# A nanobody against a Bacillota helix-turn-helix protein

The starting design was a nanobody lying along the N-terminal helix of its target, a helix-turn-helix type 11 domain-containing protein from Bacillota. All structures and binding changes here were computed, not measured.

Target: MQKELLAKHLRRYHHGAENAVISRELEHTFRVSGKELRDQVNALRRAGVPIASDQNGYFYAKTEAEVRLTIQHMRNRISGISAAITGLRHSLAAFDNTQIRLPLEGGDDS

Starting nanobody, numbered sequentially rather than by an antibody scheme: QVQLVESGGGLVQAGGSLRLSCVVSGSDLNAFFYGWYRQAPGKQRELVAAIIGVDSIDYVDSVKGRFTISKDNAKKTVYLQMNSLKPEDTADYFCNLEFATPEPEEVWGQGTQVTVSS

A model of the two together, with the target as the first chain:
Amino acid sequence: MQKELLAKHLRRYHHGAENAVISRELEHTFRVSGKELRDQVNALRRAGVPIASDQNGYFYAKTEAEVRLTIQHMRNRISGISAAITGLRHSLAAFDNTQIRLPLEGGDDS
Amino acid sequence: QVQLVESGGGLVQAGGSLRLSCVVSGSDLNAFFYGWYRQAPGKQRELVAAIIGVDSIDYVDSVKGRFTISKDNAKKTVYLQMNSLKPEDTADYFCNLEFATPEPEEVWGQGTQVTVSS
Repeated sequence: MQKELLAKHLRRYHHGAENAVISRELEHTFRVSGKELRDQVNALRRAGVPIASDQNGYFYAKTEAEVRLTIQHMRNRISGISAAITGLRHSLAAFDNTQIRLPLEGGDDS
Repeated sequence: QVQLVESGGGLVQAGGSLRLSCVVSGSDLNAFFYGWYRQAPGKQRELVAAIIGVDSIDYVDSVKGRFTISKDNAKKTVYLQMNSLKPEDTADYFCNLEFATPEPEEVWGQGTQVTVSS
């Protein structure tokens, strides 16, 4: 039931981007860790509750635009993670330099 | 004007069942939150069951497996099926809806009393 109370709190006291609240204040109010708070926000978003966020913290969205901006920020984070994964895949080449070569196979052509 | 009317409370023996109804007038069932709260004498009002967002359902641990929240959009009614009732379930039960639009405040009913005797 805690995530439902979080949603009602955000709608009542933190409605719209101008009323965003930082994570630490919510952690204190609800006596939860930052991880627990993020898990509850994720669960609310998966349920279709319009919990938005920006650099000023969390809020209950007033407008479609606020939701779309939150979606875009989340997509940008996904793109950043994807780029990092691609970079890590390229780094695997550094571990292939130990390939075994068969001795004397074609070695007199050089 | 949106109004909520709870019914279905009463006196029941431990182990029994009751079905609470919350009839909504003045609006369709298009809220983002549908909840059942209870308040025992001298206690704070406690959220016991909720439908939130797109059909996400949750219960307080003390009623999991015994209570079932549901809604019927055609009848504009929110239900709480209460099975295996215990004396500690004795309380006034209230339904509560919050609509997606920012203008309406939280809407509450008058409540229905449930008394579970041992």

In CDR1, F32 rested on target R11 and Y60, and F33 on target E4 and K8. CDR2 covered target M1, K3, E4, A47 and V49, while CDR3 faced the basic patch of K8, R11 and R12. A script chose the swaps, building each candidate on the best design so far.

## The basic patch and the CDR2 face

The first candidate was E98D+A100D. Binder E98 formed salt bridges with target K8 and R12, while A100 grazed target R11. The prediction flagged an affinity loss. No reliable pose emerged, so the reason was unclear, although aspartate has less reach than glutamate.

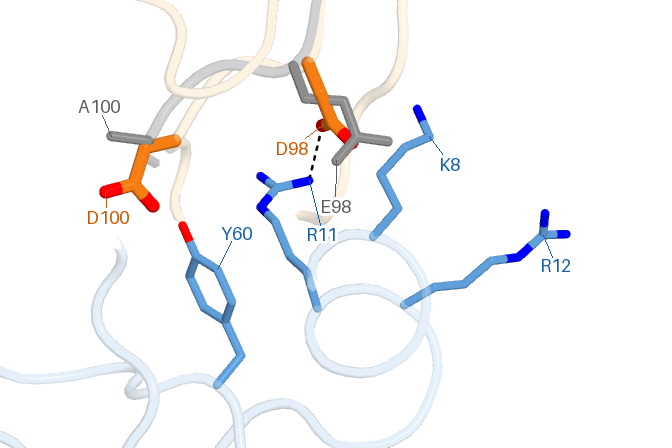
E98D+A100D near target K8, R11, R12 and Y60, with old side chains gray, new ones orange and target residues blue. Only one of the repeated predictions is pictured each time, with dashes for its possible hydrogen bonds; the discussion ignores those that don't recur across predictions.

I52L+E98D paired the same shortened acid with a change at binder I52, which sat against target E4 and V49. Predicted affinity decreased sharply. The binder could not be placed reliably; leucine's different branching may have fitted poorly.

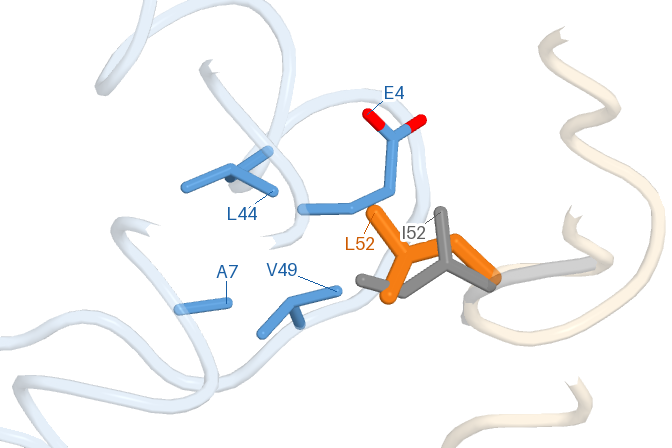
I52L overlaid on the earlier pose, near target E4, A7, L44 and V49.

F32Y+S56R changed the binder's ring on target R11 and Y60 and its serine against A47. This variant seemed, computationally, to bind far less strongly than the starting design. Its placement was uncertain, and either added polar group might have been awkward to bury.

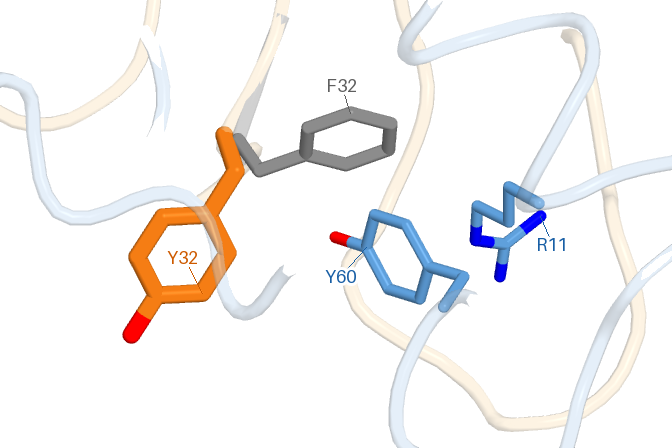
F32Y overlaid on the earlier pose, beside target R11 and Y60.

I52Y+E106P altered the isoleucine on target E4 and V49 and removed binder E106's salt bridges to K8 and R12. A large affinity loss was predicted. With no dependable pose, crowding and lost charge pairing both remained plausible.

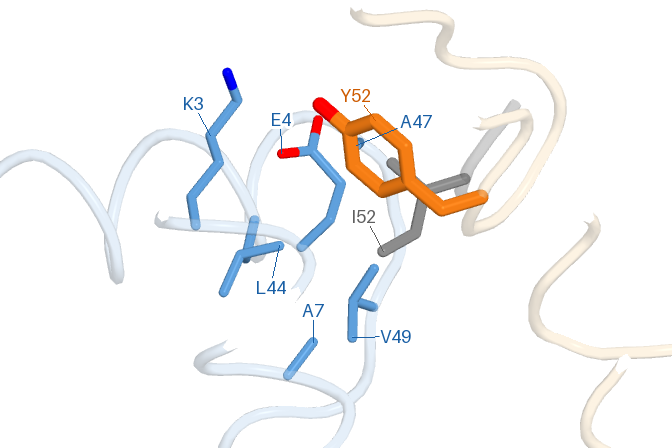
I52Y among target K3, E4, A7, L44, A47 and V49.

Next came G53F+D58K. Binder G53 skimmed target A47, G48 and V49. Binder D58 touched target M1, hydrogen-bonded to its backbone and paired with K3, but also lay against negatively charged E4. Computed affinity fell steeply. The pose was unresolved; the ring may have lacked room, or the lysine may have repelled K3.

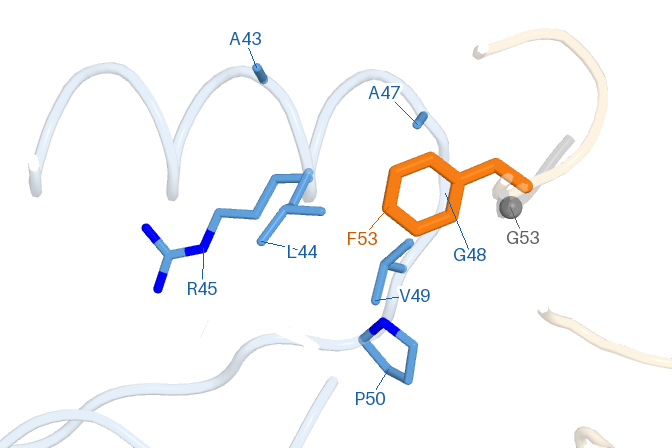
G53F overlaid on the earlier pose, near target A47, G48, V49 and P50.

I52R+G53V changed both neighboring binder residues facing target V49. The modelled variant appeared to bind much more weakly than the start. No trustworthy complex formed, perhaps because charge and bulk suited this largely nonpolar spot poorly.

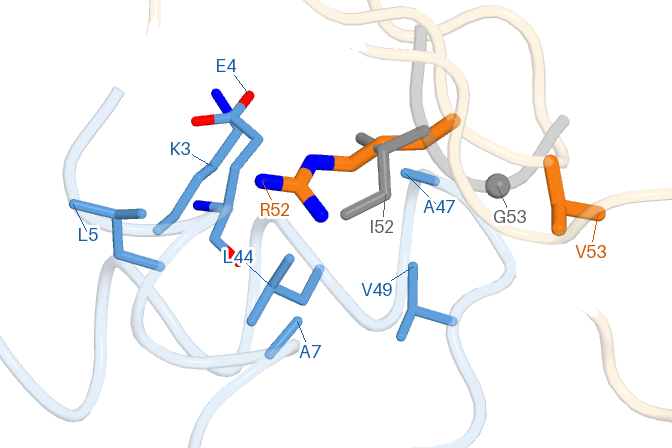
I52R+G53V overlaid on the earlier pose, near target E4, L44, A47 and V49.

S56W+N96Q enlarged the binder's serine on target A47 and lengthened its asparagine hydrogen-bonded to K8. The prediction flagged a major affinity loss. The geometry was too uncertain to explain it, though even an extra methylene can misplace a hydrogen bond.

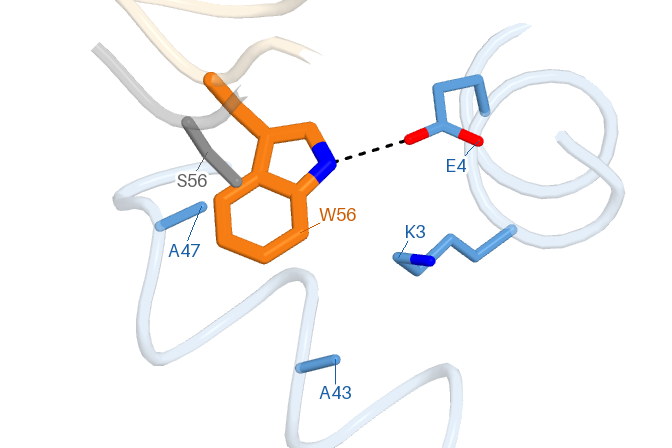
S56W near target K3, E4, A43 and A47.

F32Q+G53R replaced the ring on target R11 and Y60 and the glycine beside A47 to V49. Expected affinity dropped heavily. No convincing pose remained, and lost aromatic packing or crowding in CDR2 could have been responsible.

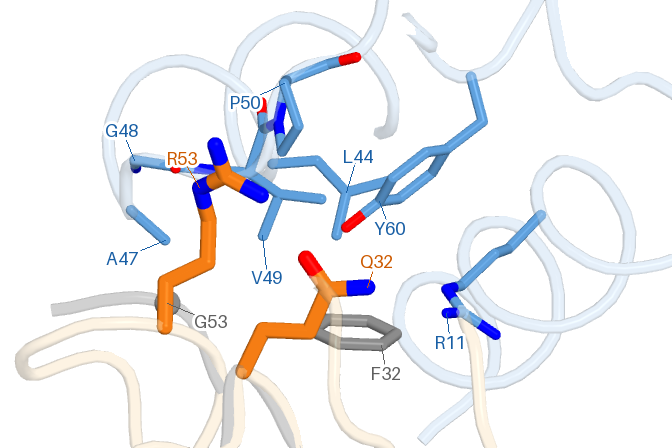
F32Q+G53R overlaid on the earlier pose, near target R11, Y60 and A47 to P50.

E98L+P102L removed the binder's E98 salt bridges to target K8 and R12, along with a proline that brushed R11 and H15. Binding was predicted to be far weaker than at the start. The arrangement was unreliable, but leucine cannot pair charges, and losing proline may have loosened CDR3.

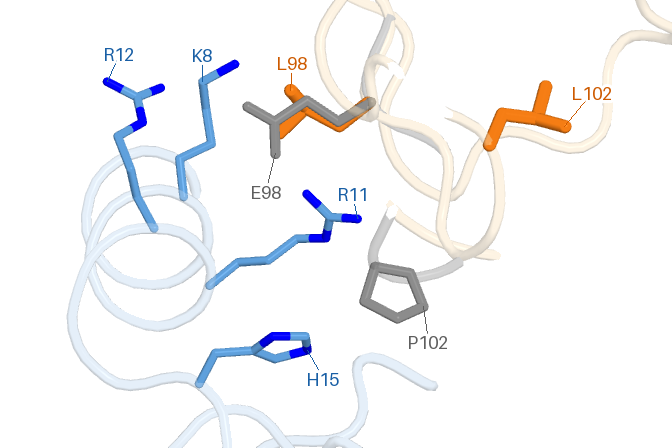
E98L+P102L overlaid on the earlier pose, near target K8, R11, R12 and H15.

## Around the target's N-terminus

D58N+T101G neutralized the binder's aspartate beside target M1, K3 and E4, and trimmed T101, whose backbone hydrogen-bonded to R11. The prediction flagged an affinity gain, making this the best design so far. N58 gave up the K3 salt bridge and the bond to M1's backbone, but still leaned on M1 and E4 and now hydrogen-bonded to E4. G101 kept the R11 bond. Relieving repulsion with E4 probably helped, though glycine's flexibility may also have contributed.

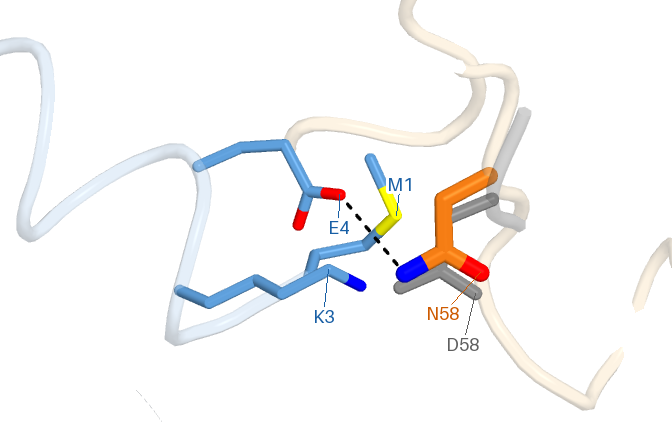
D58N beside target M1, K3 and E4.

On that background, S56G+N58S shrank the binder residues resting on target A47 and on M1 and E4. Predicted affinity decreased. S58 hydrogen-bonded to K3 and E4 but no longer packed against E4, G56 only brushed A47, and binder L47 lost contact with target L5. The lost packing apparently outweighed the polar gain.

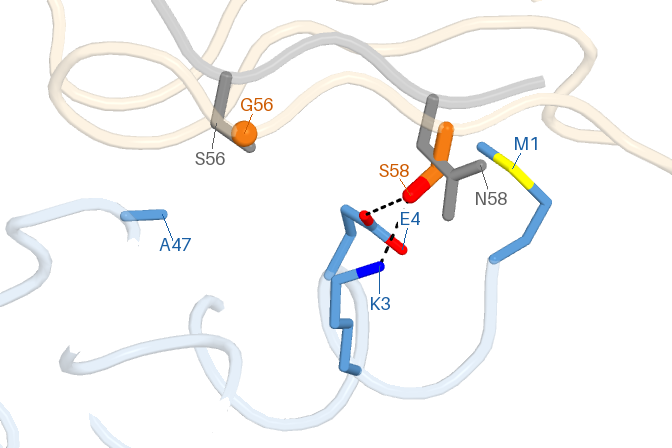
S56G+N58S near target M1, K3, E4 and A47.

N58Y+Y59R replaced the binder's amide bonded to target E4 and a tyrosine that grazed M1. This variant seemed, in the model, to bind far less strongly than the best design so far. Its docking was uncertain; a ring at 58 may have been too large.

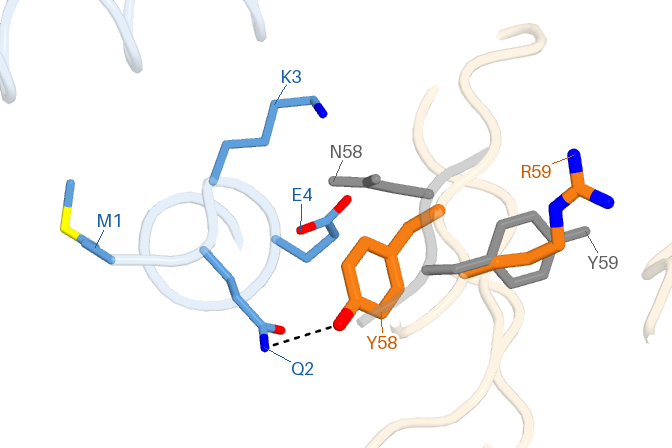
N58Y+Y59R near target M1, Q2, K3 and E4.

A50K+N58Y combined that same swap with one at binder A50, which lightly touched target M1 and E4. A large affinity loss was predicted. Again the pose was unreliable. The shared tyrosine was a suspect, but it was never tested alone.

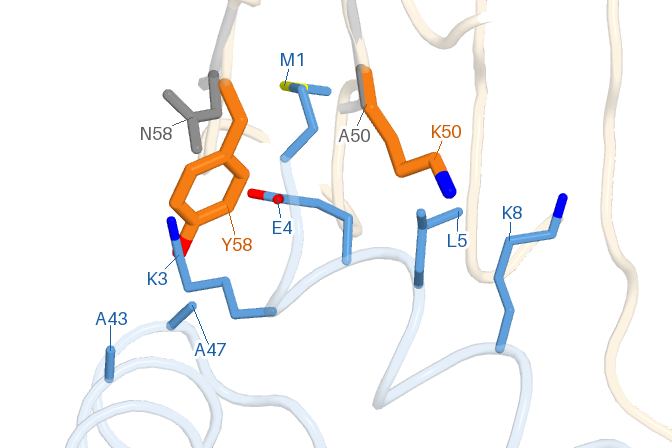
A50K+N58Y overlaid on the earlier pose, near target M1, K3, E4, L5 and K8.

## CDR3 and the flanking loops

F32L+A100Y changed binder F32, now nestled against target A7, K8, R11 and Y60, and the alanine grazing R11. Computed affinity decreased greatly. No credible pose resulted; leucine may have covered less of that surface than a flat ring, or the tyrosine may have crowded it.

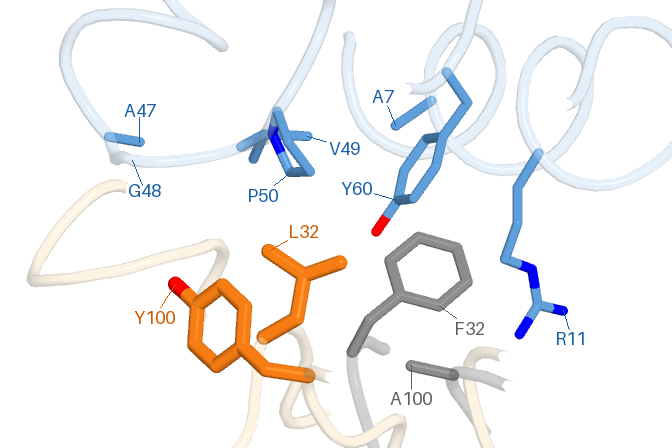
F32L+A100Y near target A7, R11, P50 and Y60.

V54M+G101W changed binder residues that hydrogen-bonded through their backbones, to target A47 and R11 respectively. The modelled variant appeared to bind much less strongly than the best design so far. M54 kept its bond, whereas W101 lost R11 and merely brushed target K62, and binder P104 settled against R11. This suggested that tryptophan had rearranged CDR3, although the swaps were not separated.

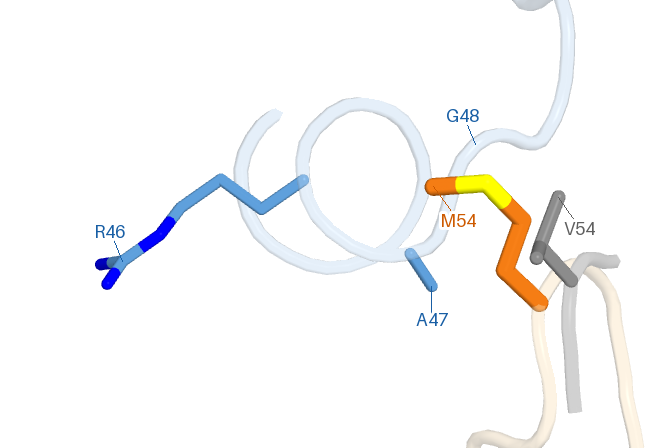
V54M beside target R46, A47 and G48.

E98D+A100D then returned, this time on top of D58N+T101G. Here binder E98 only skimmed target K8 and R12, and A100 grazed R11. The prediction flagged a large affinity gain, and this became the best design so far. D98 formed a salt bridge with K8, and D100 lay against target Y60 and hydrogen-bonded to it, although binder Y37 lost its hydrogen bond to K8. Since the same pair had hurt the starting design, the background mattered. Perhaps G101 let the loop position both aspartates, but N58 could also have played a part.

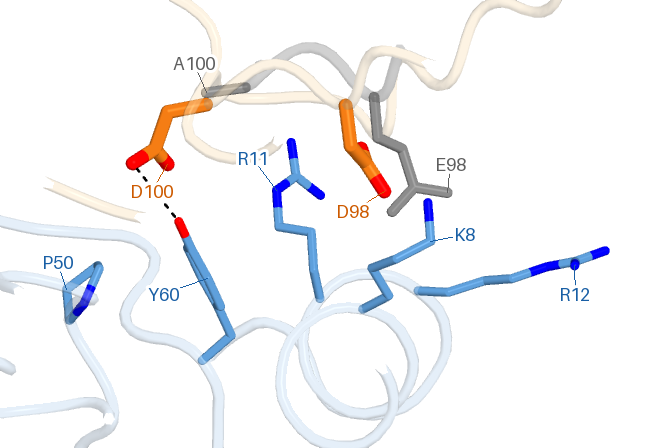
E98D+A100D near target K8, R11, R12, P50 and Y60.

With those swaps retained, G53V+P104E changed the binder's glycine skimming target A47 and V49 and its proline brushing R11. Predicted affinity fell sharply. The pose was indeterminate, but every candidate that enlarged G53 had fared badly, suggesting little room there or a backbone shape that needed glycine.

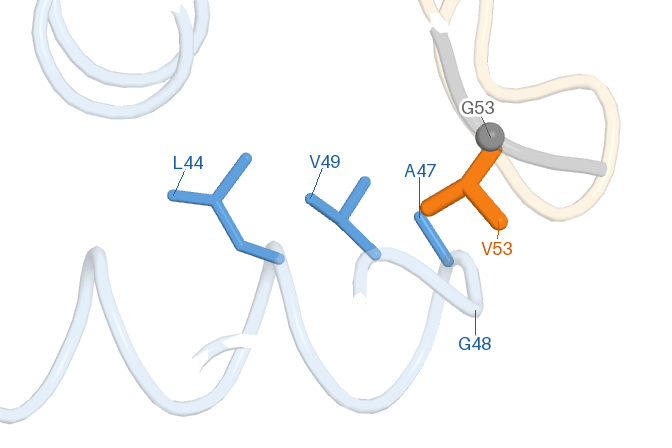
G53V overlaid on the earlier pose, near target L44, A47, G48 and V49.

Y59F+D98P took the hydroxyl off the binder's tyrosine near target M1 and removed the aspartate paired with K8. Binding was predicted to be far weaker than for the best design so far. No firm placement emerged. Proline seemed the likelier cause, since it removes the charge and constrains the backbone.

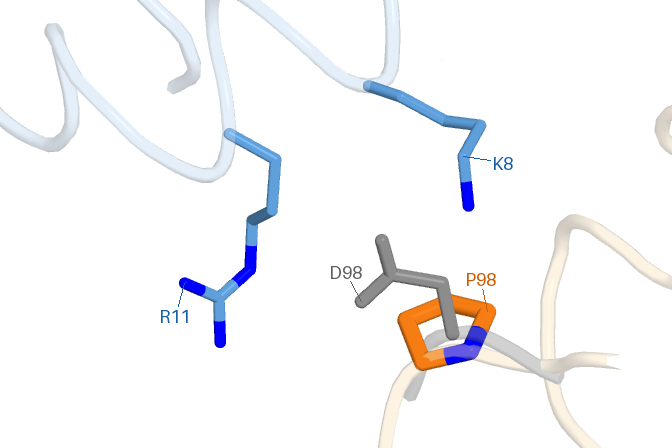
D98P overlaid on the earlier pose, near target K8 and R11.

## What this target wants

The best design overall was D58N+E98D+A100D+T101G, with a confidently modelled interface and much stronger predicted binding than the start.

Final nanobody: QVQLVESGGGLVQAGGSLRLSCVVSGSDLNAFFYGWYRQAPGKQRELVAAIIGVDSINYVDSVKGRFTISKDNAKKTVYLQMNSLKPEDTADYFCNLDFDGPEPEEVWGQGTQVTVSS

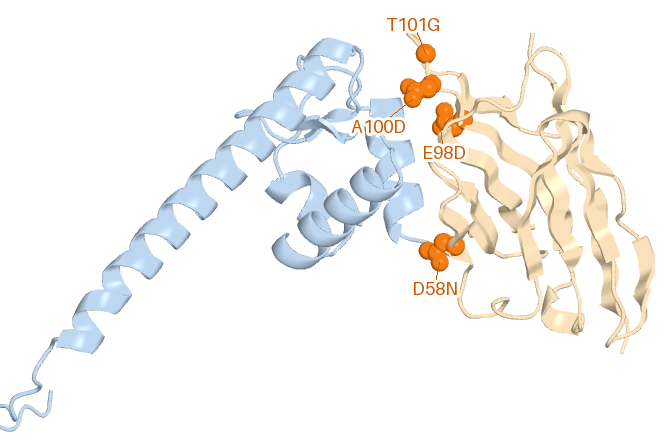
The whole final complex, target pale blue and binder pale orange, with changed side chains as orange spheres.

The predictions favor acidic and polar groups around target K8, supplied by binder D98, E106 and N96. Target R11 is held by the backbones of F99, G101 and E103, and target Y60 by D100. The aspartates at 98 and 100 were favored only alongside N58 and G101.

Near target M1 and E4, the predictions favor a neutral amide at binder 58 that can both pack and hydrogen-bond. The remaining interface rests on binder F32 and F33 against the first helix, L47 on target M1 and L5, I52 on E4 and V49, and V54's backbone bond to A47.

They argue against enlarging binder G53, replacing F32 or I52, putting bulky rings at 58 or 101, and removing the acids facing K8. Because all swaps came in pairs, these cautions remain inferences, and a rejected pair may deserve another try once its surroundings change.